The starting design was an antibody Fv, a paired heavy-chain and light-chain variable domain, modelled against an FMN-dependent NADH:quinone oxidoreductase from Pseudomonadota. Every structure and every effect on binding described here was computed, not measured. Residues are numbered sequentially along each chain, not by an antibody numbering scheme.

Target sequence: MKNILFLQCSPHGETSLGTQVAREVIERLRDAYPGVSVVVRDLAAEPLAPIAGDYAMAITGSRAFDDPAFSCSETLIAELERCDFLLVGTPMHNFTVPAALKLWIDYVLRIGRTFAGTPEGKVGLLKDRPALVLVRSGGVCTGPFARQPDFLTPYLRHALATIGIADTDFHYLEGVAPDAGQLAAFRRSVAASRALRSFHGESV

Starting design: VH: EVQLVESGGGLVQPGGSLRLSCAASGFSVSDYAMHWVRQAPGKGLEWVGAILLKVDYINYADSVKGRFTISADTSKNTAYLQMNSLRAEDTAVYYCARNLTNDGIPILGYWGQGTLVTVSS VL: DIQMTQSPSSLSASVGDRVTITCRASQVIHKGLAWYQQKPGKAPKLLIYAAFLLNSGVPSRFSGSGSGTDFTLTISSLQPEDFATYYCQQTYSLPVTFGQGTKVEIK

Predicted complex (target, then binder):
Amino acid sequence: MKNILFLQCSPHGETSLGTQVAREVIERLRDAYPGVSVVVRDLAAEPLAPIAGDYAMAITGSRAFDDPAFSCSETLIAELERCDFLLVGTPMHNFTVPAALKLWIDYVLRIGRTFAGTPEGKVGLLKDRPALVLVRSGGVCTGPFARQPDFLTPYLRHALATIGIADTDFHYLEGVAPDAGQLAAFRRSVAASRALRSFHGESV
Amino acid sequence: EVQLVESGGGLVQPGGSLRLSCAASGFSVSDYAMHWVRQAPGKGLEWVGAILLKVDYINYADSVKGRFTISADTSKNTAYLQMNSLRAEDTAVYYCARNLTNDGIPILGYWGQGTLVTVSS
Amino acid sequence: DIQMTQSPSSLSASVGDRVTITCRASQVIHKGLAWYQQKPGKAPKLLIYAAFLLNSGVPSRFSGSGSGTDFTLTISSLQPEDFATYYCQQTYSLPVTFGQGTKVEIK
Repeated sequence: MKNILFLQCSPHGETSLGTQVAREVIERLRDAYPGVSVVVRDLAAEPLAPIAGDYAMAITGSRAFDDPAFSCSETLIAELERCDFLLVGTPMHNFTVPAALKLWIDYVLRIGRTFAGTPEGKVGLLKDRPALVLVRSGGVCTGPFARQPDFLTPYLRHALATIGIADTDFHYLEGVAPDAGQLAAFRRSVAASRALRSFHGESV
Repeated sequence: EVQLVESGGGLVQPGGSLRLSCAASGFSVSDYAMHWVRQAPGKGLEWVGAILLKVDYINYADSVKGRFTISADTSKNTAYLQMNSLRAEDTAVYYCARNLTNDGIPILGYWGQGTLVTVSS
Repeated sequence: DIQMTQSPSSLSASVGDRVTITCRASQVIHKGLAWYQQKPGKAPKLLIYAAFLLNSGVPSRFSGSGSGTDFTLTISSLQPEDFATYYCQQTYSLPVTFGQGTKVEIK
């Protein structure tokens, strides 16, 4: 492992339990891989500009990939291409990804650059890499006691797969104020995640 | 099912004008980028320009800018190449081509048979 | 403008041979590359797009690889109908540009 990209999506920043556990993951990876580079993209603290008309015109009008309208998109895609591990710390807002993460998705899903159009559908152009997604939900949306649907995992899994990232692993910490047992179970679930085990297997 | 038929080629003197037509069937010219590509005798392929009506986009190669005009007529489902101020180096077989998909990525999935334009005194 | 350079300009091969044609872009085009086949007196035919995706109806003996600036078209076992001229084309930016072509001839 050489490069981690951490997408921090919580408006609460470092006070979010999801962000704190994401930082613990990063520190464990730094201990295991002392030379690893970590790029933090804080989508809440440094919001991306909304999609503007020049970007919309460029993406539909056969514009060159070096068009100035693609400057933000190109920066975000380059961060993603360079990483070999994607870490996402995100709340659930209104049943799915928050607006800040949706905007990142809108910039990185770019036809001809990160996926190809074919007569049969879309095909991803990026190399696959492990993606670990840590989700904070105020409501219960997983398991037999779910009280609302989860549109975050199916949406984000599909969006990442569209660009070629299929090795995704999702872990939820539910409840407005989770207790110590819930937090401990969440930490154990994350530590045993397929995404982290893949790197241990490859390192051996 | 997708067909492109070029017409309007022929012999023309230097400085003259000619209009090529590309009659399309099996799709609407308003939905797909339409390209003109030329090939001089014994030479490689040279892109001339393209039109994508649904976003009002037209672009030309530098070698033809100001002399050639690309247009399309949705009622006739036909793309056009108006060639003015013709030069000997414009002598080529002219192909029309359609994008493979209805996006703006210039993958030339379908081609007509071509029409010969000869510019000679 | 992005210049596309093909190599070799021509080659002679026998039926059953593995044939490799290369294409280099003058700047990074990621996977924005297509390959075309053209027989004498005929229009070009799309073989490969997005560097590696096979167009519908194209035999599986054709494959493409590469990313960035260096790309390869491979014919794993040359057939009699494969003797033609092959062109690469960048799909990254306008103006659209082609390589100068590679003629594959019977030995």

The heavy-chain CDR-H3 loop lay across the target, with L100 against target P119, T101 against T118, D103 against I111, and I105 against I111 and G112. Heavy-chain Y57, in CDR-H2, met target S62. Light-chain Y49, F52 and L53 rested on target T118, L125 and V123 respectively, and light-chain K31 hydrogen-bonded to the L125 backbone.

The first mutant combined light-chain H30Y in CDR-L1 with Y92I in CDR-L3. The histidine had rested on target R113, and the tyrosine on F65. The calculation disfavored the pair, so the starting design remained the parent sequence.

The new Y30 touched target F65 and R113 and hydrogen-bonded to E74, and I92 still met F65, but heavy-chain I105 lost contact with G112. The added hydrogen bond may not have made up for altered packing nearby, though neither mutation can be blamed individually.

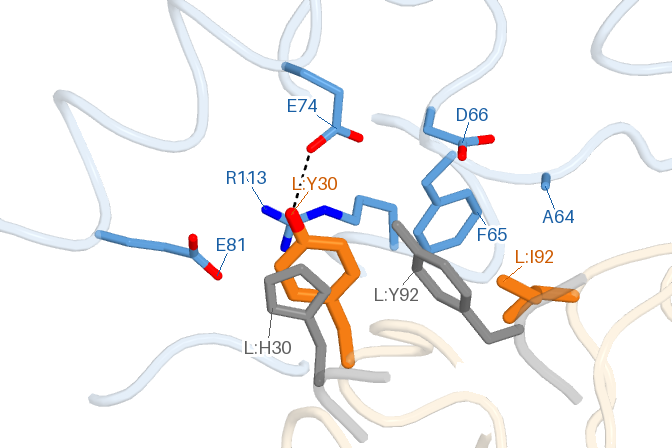
Light-chain H30Y and Y92I near target F65, E74 and R113, with old side chains in gray, new ones in orange and target residues in blue. These views use one predicted model apiece and draw its polar contacts as dashes; some don't hold up in repeat predictions, and the text doesn't count them.

Next came light-chain L94R alone, replacing a CDR-L3 leucine that only grazed target S62 and A64. This mutant was favored by the calculation and became the parent sequence.

The arginine lay against target R63 and A64 and hydrogen-bonded to the G61 backbone, while its neighbor, light-chain S93, gained a hydrogen bond to D66. An exposed loop offers polar groups that leucine cannot use, so arginine's reach and hydrogen-bond donors plausibly helped.

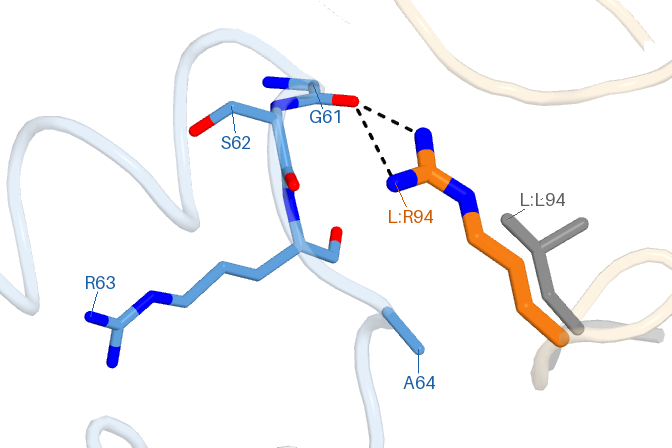
Light-chain L94R beside target G61, S62, R63 and A64.

Heavy-chain I105L changed the CDR-H3 isoleucine that now sat against target F65, I111 and G112. The calculation strongly disfavored it, and it was dropped.

No reliable binding pose emerged. Leucine is the same size as isoleucine but branches one carbon farther from the backbone, which suggests that this hydrophobic patch, or the loop presenting the side chain, depended on a particular shape.

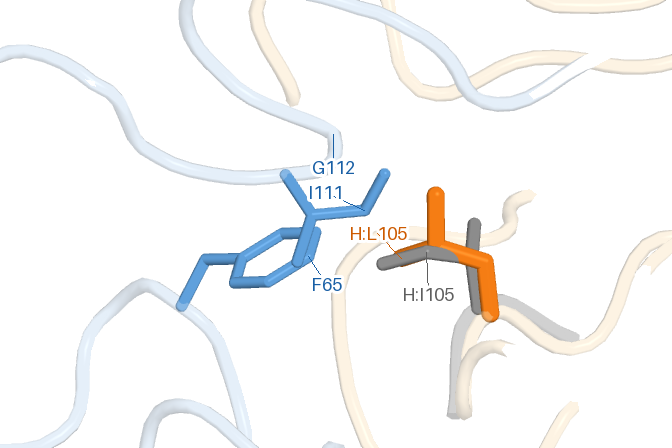
Heavy-chain I105L with target F65, I111 and G112.

Heavy-chain T101A was then paired with light-chain S93G. The threonine had touched target T118, and the serine had hydrogen-bonded to D66. This mutant was heavily disfavored, leaving the parent sequence unchanged.

The model could not place the antibody with confidence. Both mutations removed a hydroxyl group and shortened a contacting side chain, and either loss could have mattered.

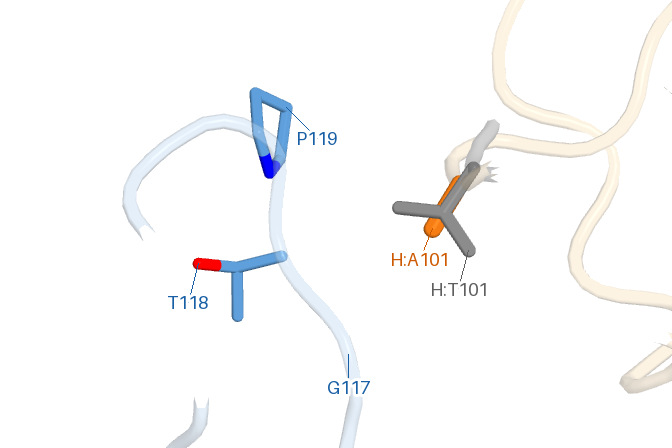
Heavy-chain T101A near target G117, T118 and P119.

Another mutant joined heavy-chain T101K to I105L, altering both the contact with target T118 and the one with F65, I111 and G112. It was discarded as strongly disfavored.

Again the pose was uncertain. Since I105L had done as much on its own, the result said little about lysine at position 101.

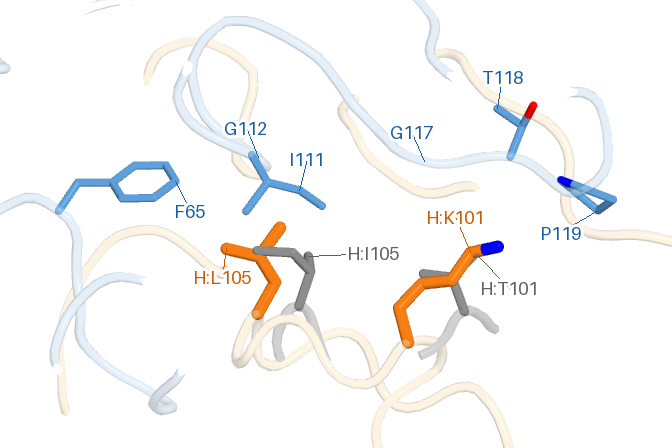
Heavy-chain I105L and T101K with target F65, I111, G112, T118 and P119.

Heavy-chain I105M revisited the isoleucine on target F65, I111 and G112, this time with light-chain L53V, at a CDR-L2 leucine touching V123. The calculation disfavored the combination by a wide margin, and the parent sequence stood.

V53 still reached target V123, and M105 kept I111 and G112 but lost F65. A flexible, unbranched methionine may have filled the site less well than isoleucine. That would agree with the leucine result, although the shorter valine may also have contributed.

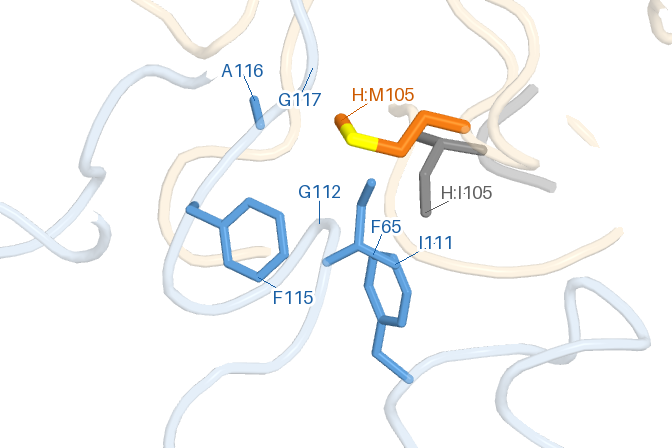
Heavy-chain I105M among target F65, I111, G112 and F115.

The next mutations were heavy-chain D103V and light-chain Y49H. The aspartate had lain against target I111, and the framework tyrosine against T118. Together they were strongly disfavored and were not kept.

There was no trustworthy pose to inspect. Valine might seem a natural partner for isoleucine, but the aspartate may have helped shape CDR-H3, or histidine may have covered T118 less well.

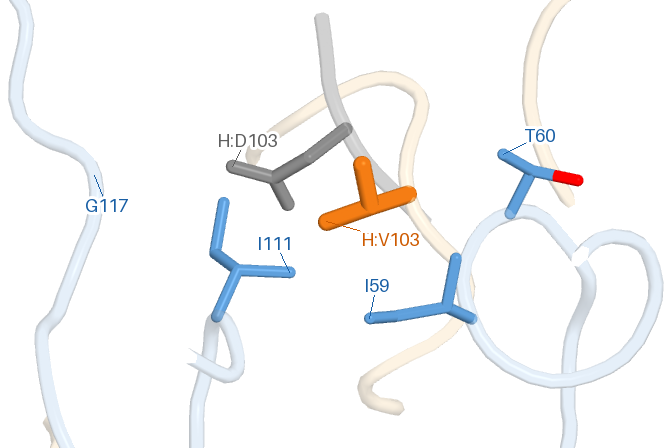
Heavy-chain D103V near target I59, T60, I111 and G117.

Light-chain S93H and R94Y changed adjacent CDR-L3 residues. The serine had bonded to target D66, while the arginine had bonded to the G61 backbone and touched R63 and A64. This mutant was sharply disfavored by the calculation and set aside.

H93 rested on target A64 and Y94 on S62, and both hydrogen bonds were gone. Two bulky rings may have fitted poorly against this polar loop.

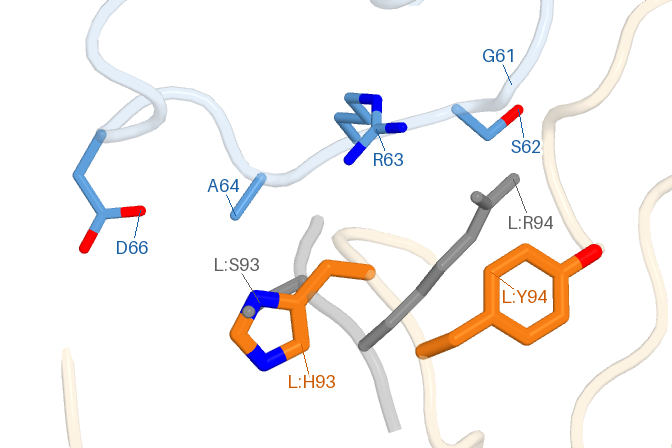
Light-chain R94Y and S93H along target G61 to A64 and D66.

In CDR-H3, heavy-chain L100V and D103Y replaced the residues touching target P119 and I111, respectively. The pair was strongly disfavored, so the parent sequence stayed.

The prediction settled on no dependable pose. Valine may have fallen short of the proline, or tyrosine may have crowded the loop. Both mutants lacking D103 had fared badly, but each carried a second mutation.

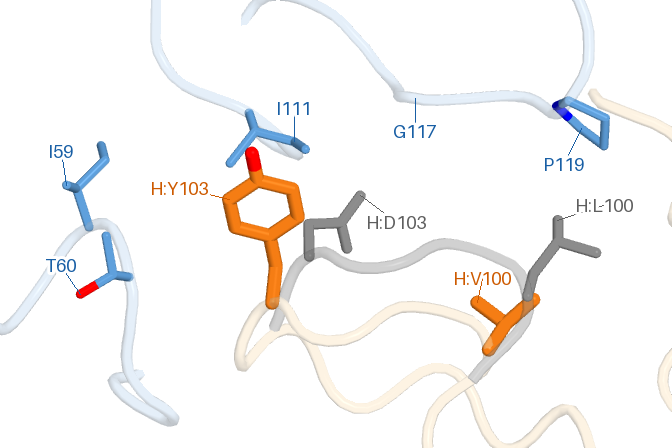
Heavy-chain D103Y and L100V with target I59, T60, I111 and P119.

Heavy-chain T101Y came with light-chain H30D, at positions that had contacted target T118 and R113. The calculation heavily disfavored this mutant, and neither mutation was retained.

The binding mode was left unresolved. Aspartate could in principle pair with target R113, but the acidic E74 was also close, and tyrosine may have been too large for position 101.

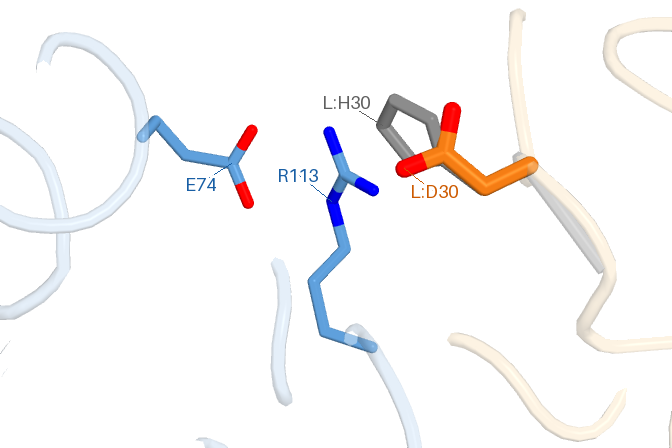
Light-chain H30D near target E74 and R113, with the mutant overlaid on the earlier design's pose.

Light-chain Q27H was tried with R94S. The CDR-L1 glutamine had no consistent target contact, whereas the arginine held the G61 backbone and touched R63 and A64. The calculation rated the mutant about level with the parent sequence, which was kept.

S94 only brushed target S62 and R63. The hydrogen bonds from light-chain positions 93 and 94 disappeared, as did the contact between heavy-chain I105 and G112. However, light-chain H27 and I2 now met F65, heavy-chain Y57 reached G61, and heavy-chain T101 reached P119. New packing may have offset the losses, so the arginine appeared useful but not indispensable.

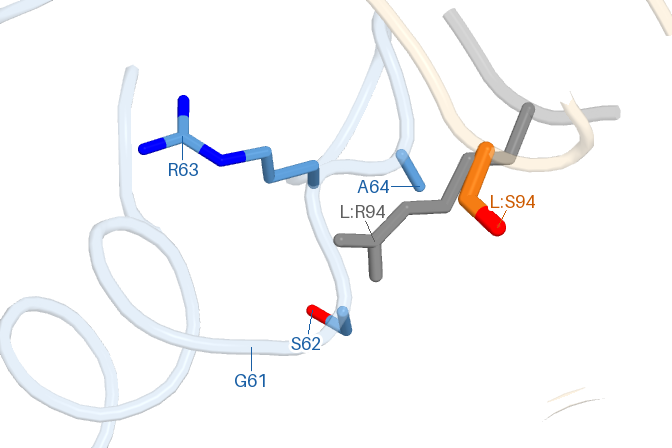
Light-chain R94S beside target G61, S62, R63 and A64.

In CDR-H2, heavy-chain K54A and V55I altered a lysine with no lasting target contact and a valine resting on T60 and S62. The calculation favored the pair, and both passed into the new parent sequence.

A54 also stayed clear of the target, while I55 lay against G61. Heavy-chain T101 gained P119, and I105 lost G112. The larger isoleucine may have fitted better against the exposed glycine backbone, but removing the lysine could also have helped.

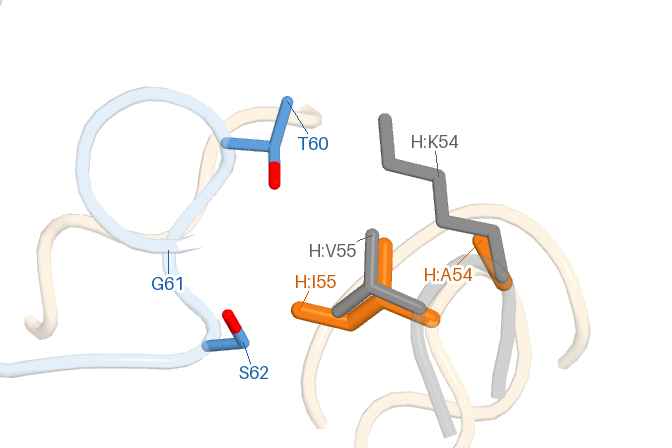
Heavy-chain V55I and K54A near target T60, G61 and S62.

Heavy-chain Y57F and G104P followed. The CDR-H2 tyrosine by now barely reached target S62, and the CDR-H3 glycine only skimmed T60 and G61. This mutant was favored over the parent sequence and replaced it.

F57 settled against target S62, and P104 against T60 and G61. Heavy-chain I105 regained G112, and light-chain R94 added a hydrogen bond to the R63 backbone. Proline may have stiffened CDR-H3 while adding contact surface, and phenylalanine may have sat closer without the hydroxyl. Their separate effects were not tested.

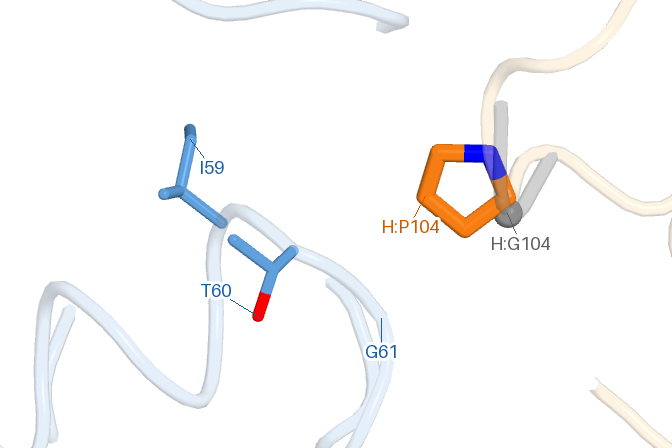
Heavy-chain G104P with target I59, T60 and G61.

Heavy-chain T101F was combined with light-chain Y92K. The threonine had been touching target T118 and P119, and the tyrosine F65 and D66. Strongly disfavored by the calculation, the mutant was dropped.

It yielded no credible pose. Phenylalanine may have overfilled the threonine's place, or lysine may have given up aromatic packing on F65 that a possible salt bridge to D66 could not replace.

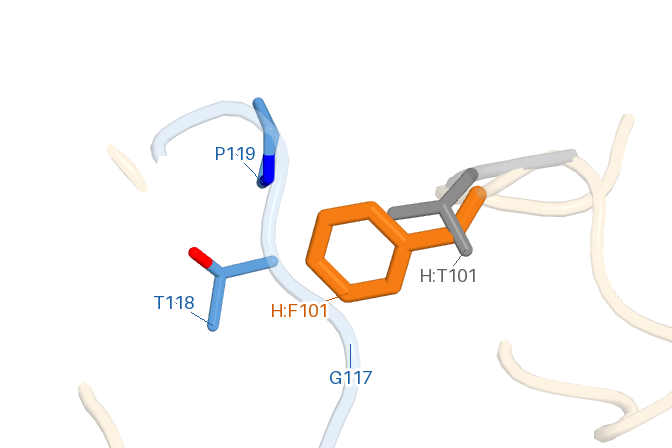
Heavy-chain T101F near target G117, T118 and P119, with the mutant overlaid on the earlier design's pose.

The best design therefore carried light-chain L94R and heavy-chain K54A, V55I, Y57F and G104P. The calculation favored it far above the starting design, and its predicted interface was confident.

Final design: VH: EVQLVESGGGLVQPGGSLRLSCAASGFSVSDYAMHWVRQAPGKGLEWVGAILLAIDFINYADSVKGRFTISADTSKNTAYLQMNSLRAEDTAVYYCARNLTNDPIPILGYWGQGTLVTVSS VL: DIQMTQSPSSLSASVGDRVTITCRASQVIHKGLAWYQQKPGKAPKLLIYAAFLLNSGVPSRFSGSGSGTDFTLTISSLQPEDFATYYCQQTYSRPVTFGQGTKVEIK

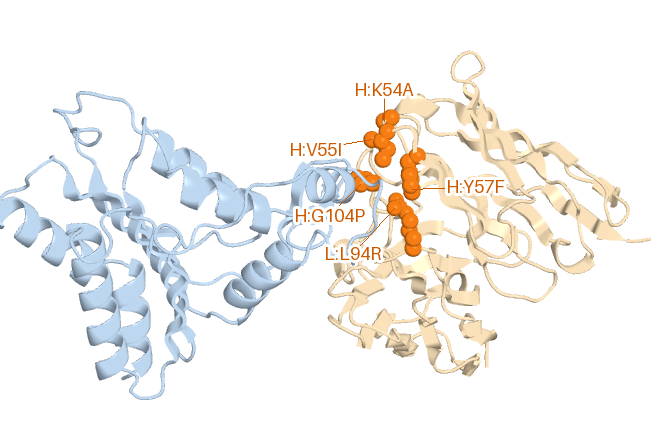
The final complex, with the target in pale blue, the binder in pale orange and side chains that differ from the start as orange spheres.

Against this target, the predictions favored keeping the original CDR-H3 contacts. The clearest case was heavy-chain I105, whose isoleucine shape suited target F65, I111 and G112. Heavy-chain L100, T101 and D103 were also best left alone, though they were changed only in pairs. The same caution applied to light-chain H30 on target R113, Y92 on F65, Y49 on T118 and L53 on V123.

The predicted gains clustered around target T60 to D66. There the calculation favored compact or flat nonpolar side chains at heavy-chain positions 55, 57 and 104, with a small serine and a long, hydrogen-bonding arginine at light-chain positions 93 and 94. It disfavored putting rings at both of those light-chain positions, and it disfavored every mutant that replaced heavy-chain T101 or I105, even with a swap as mild as isoleucine to leucine.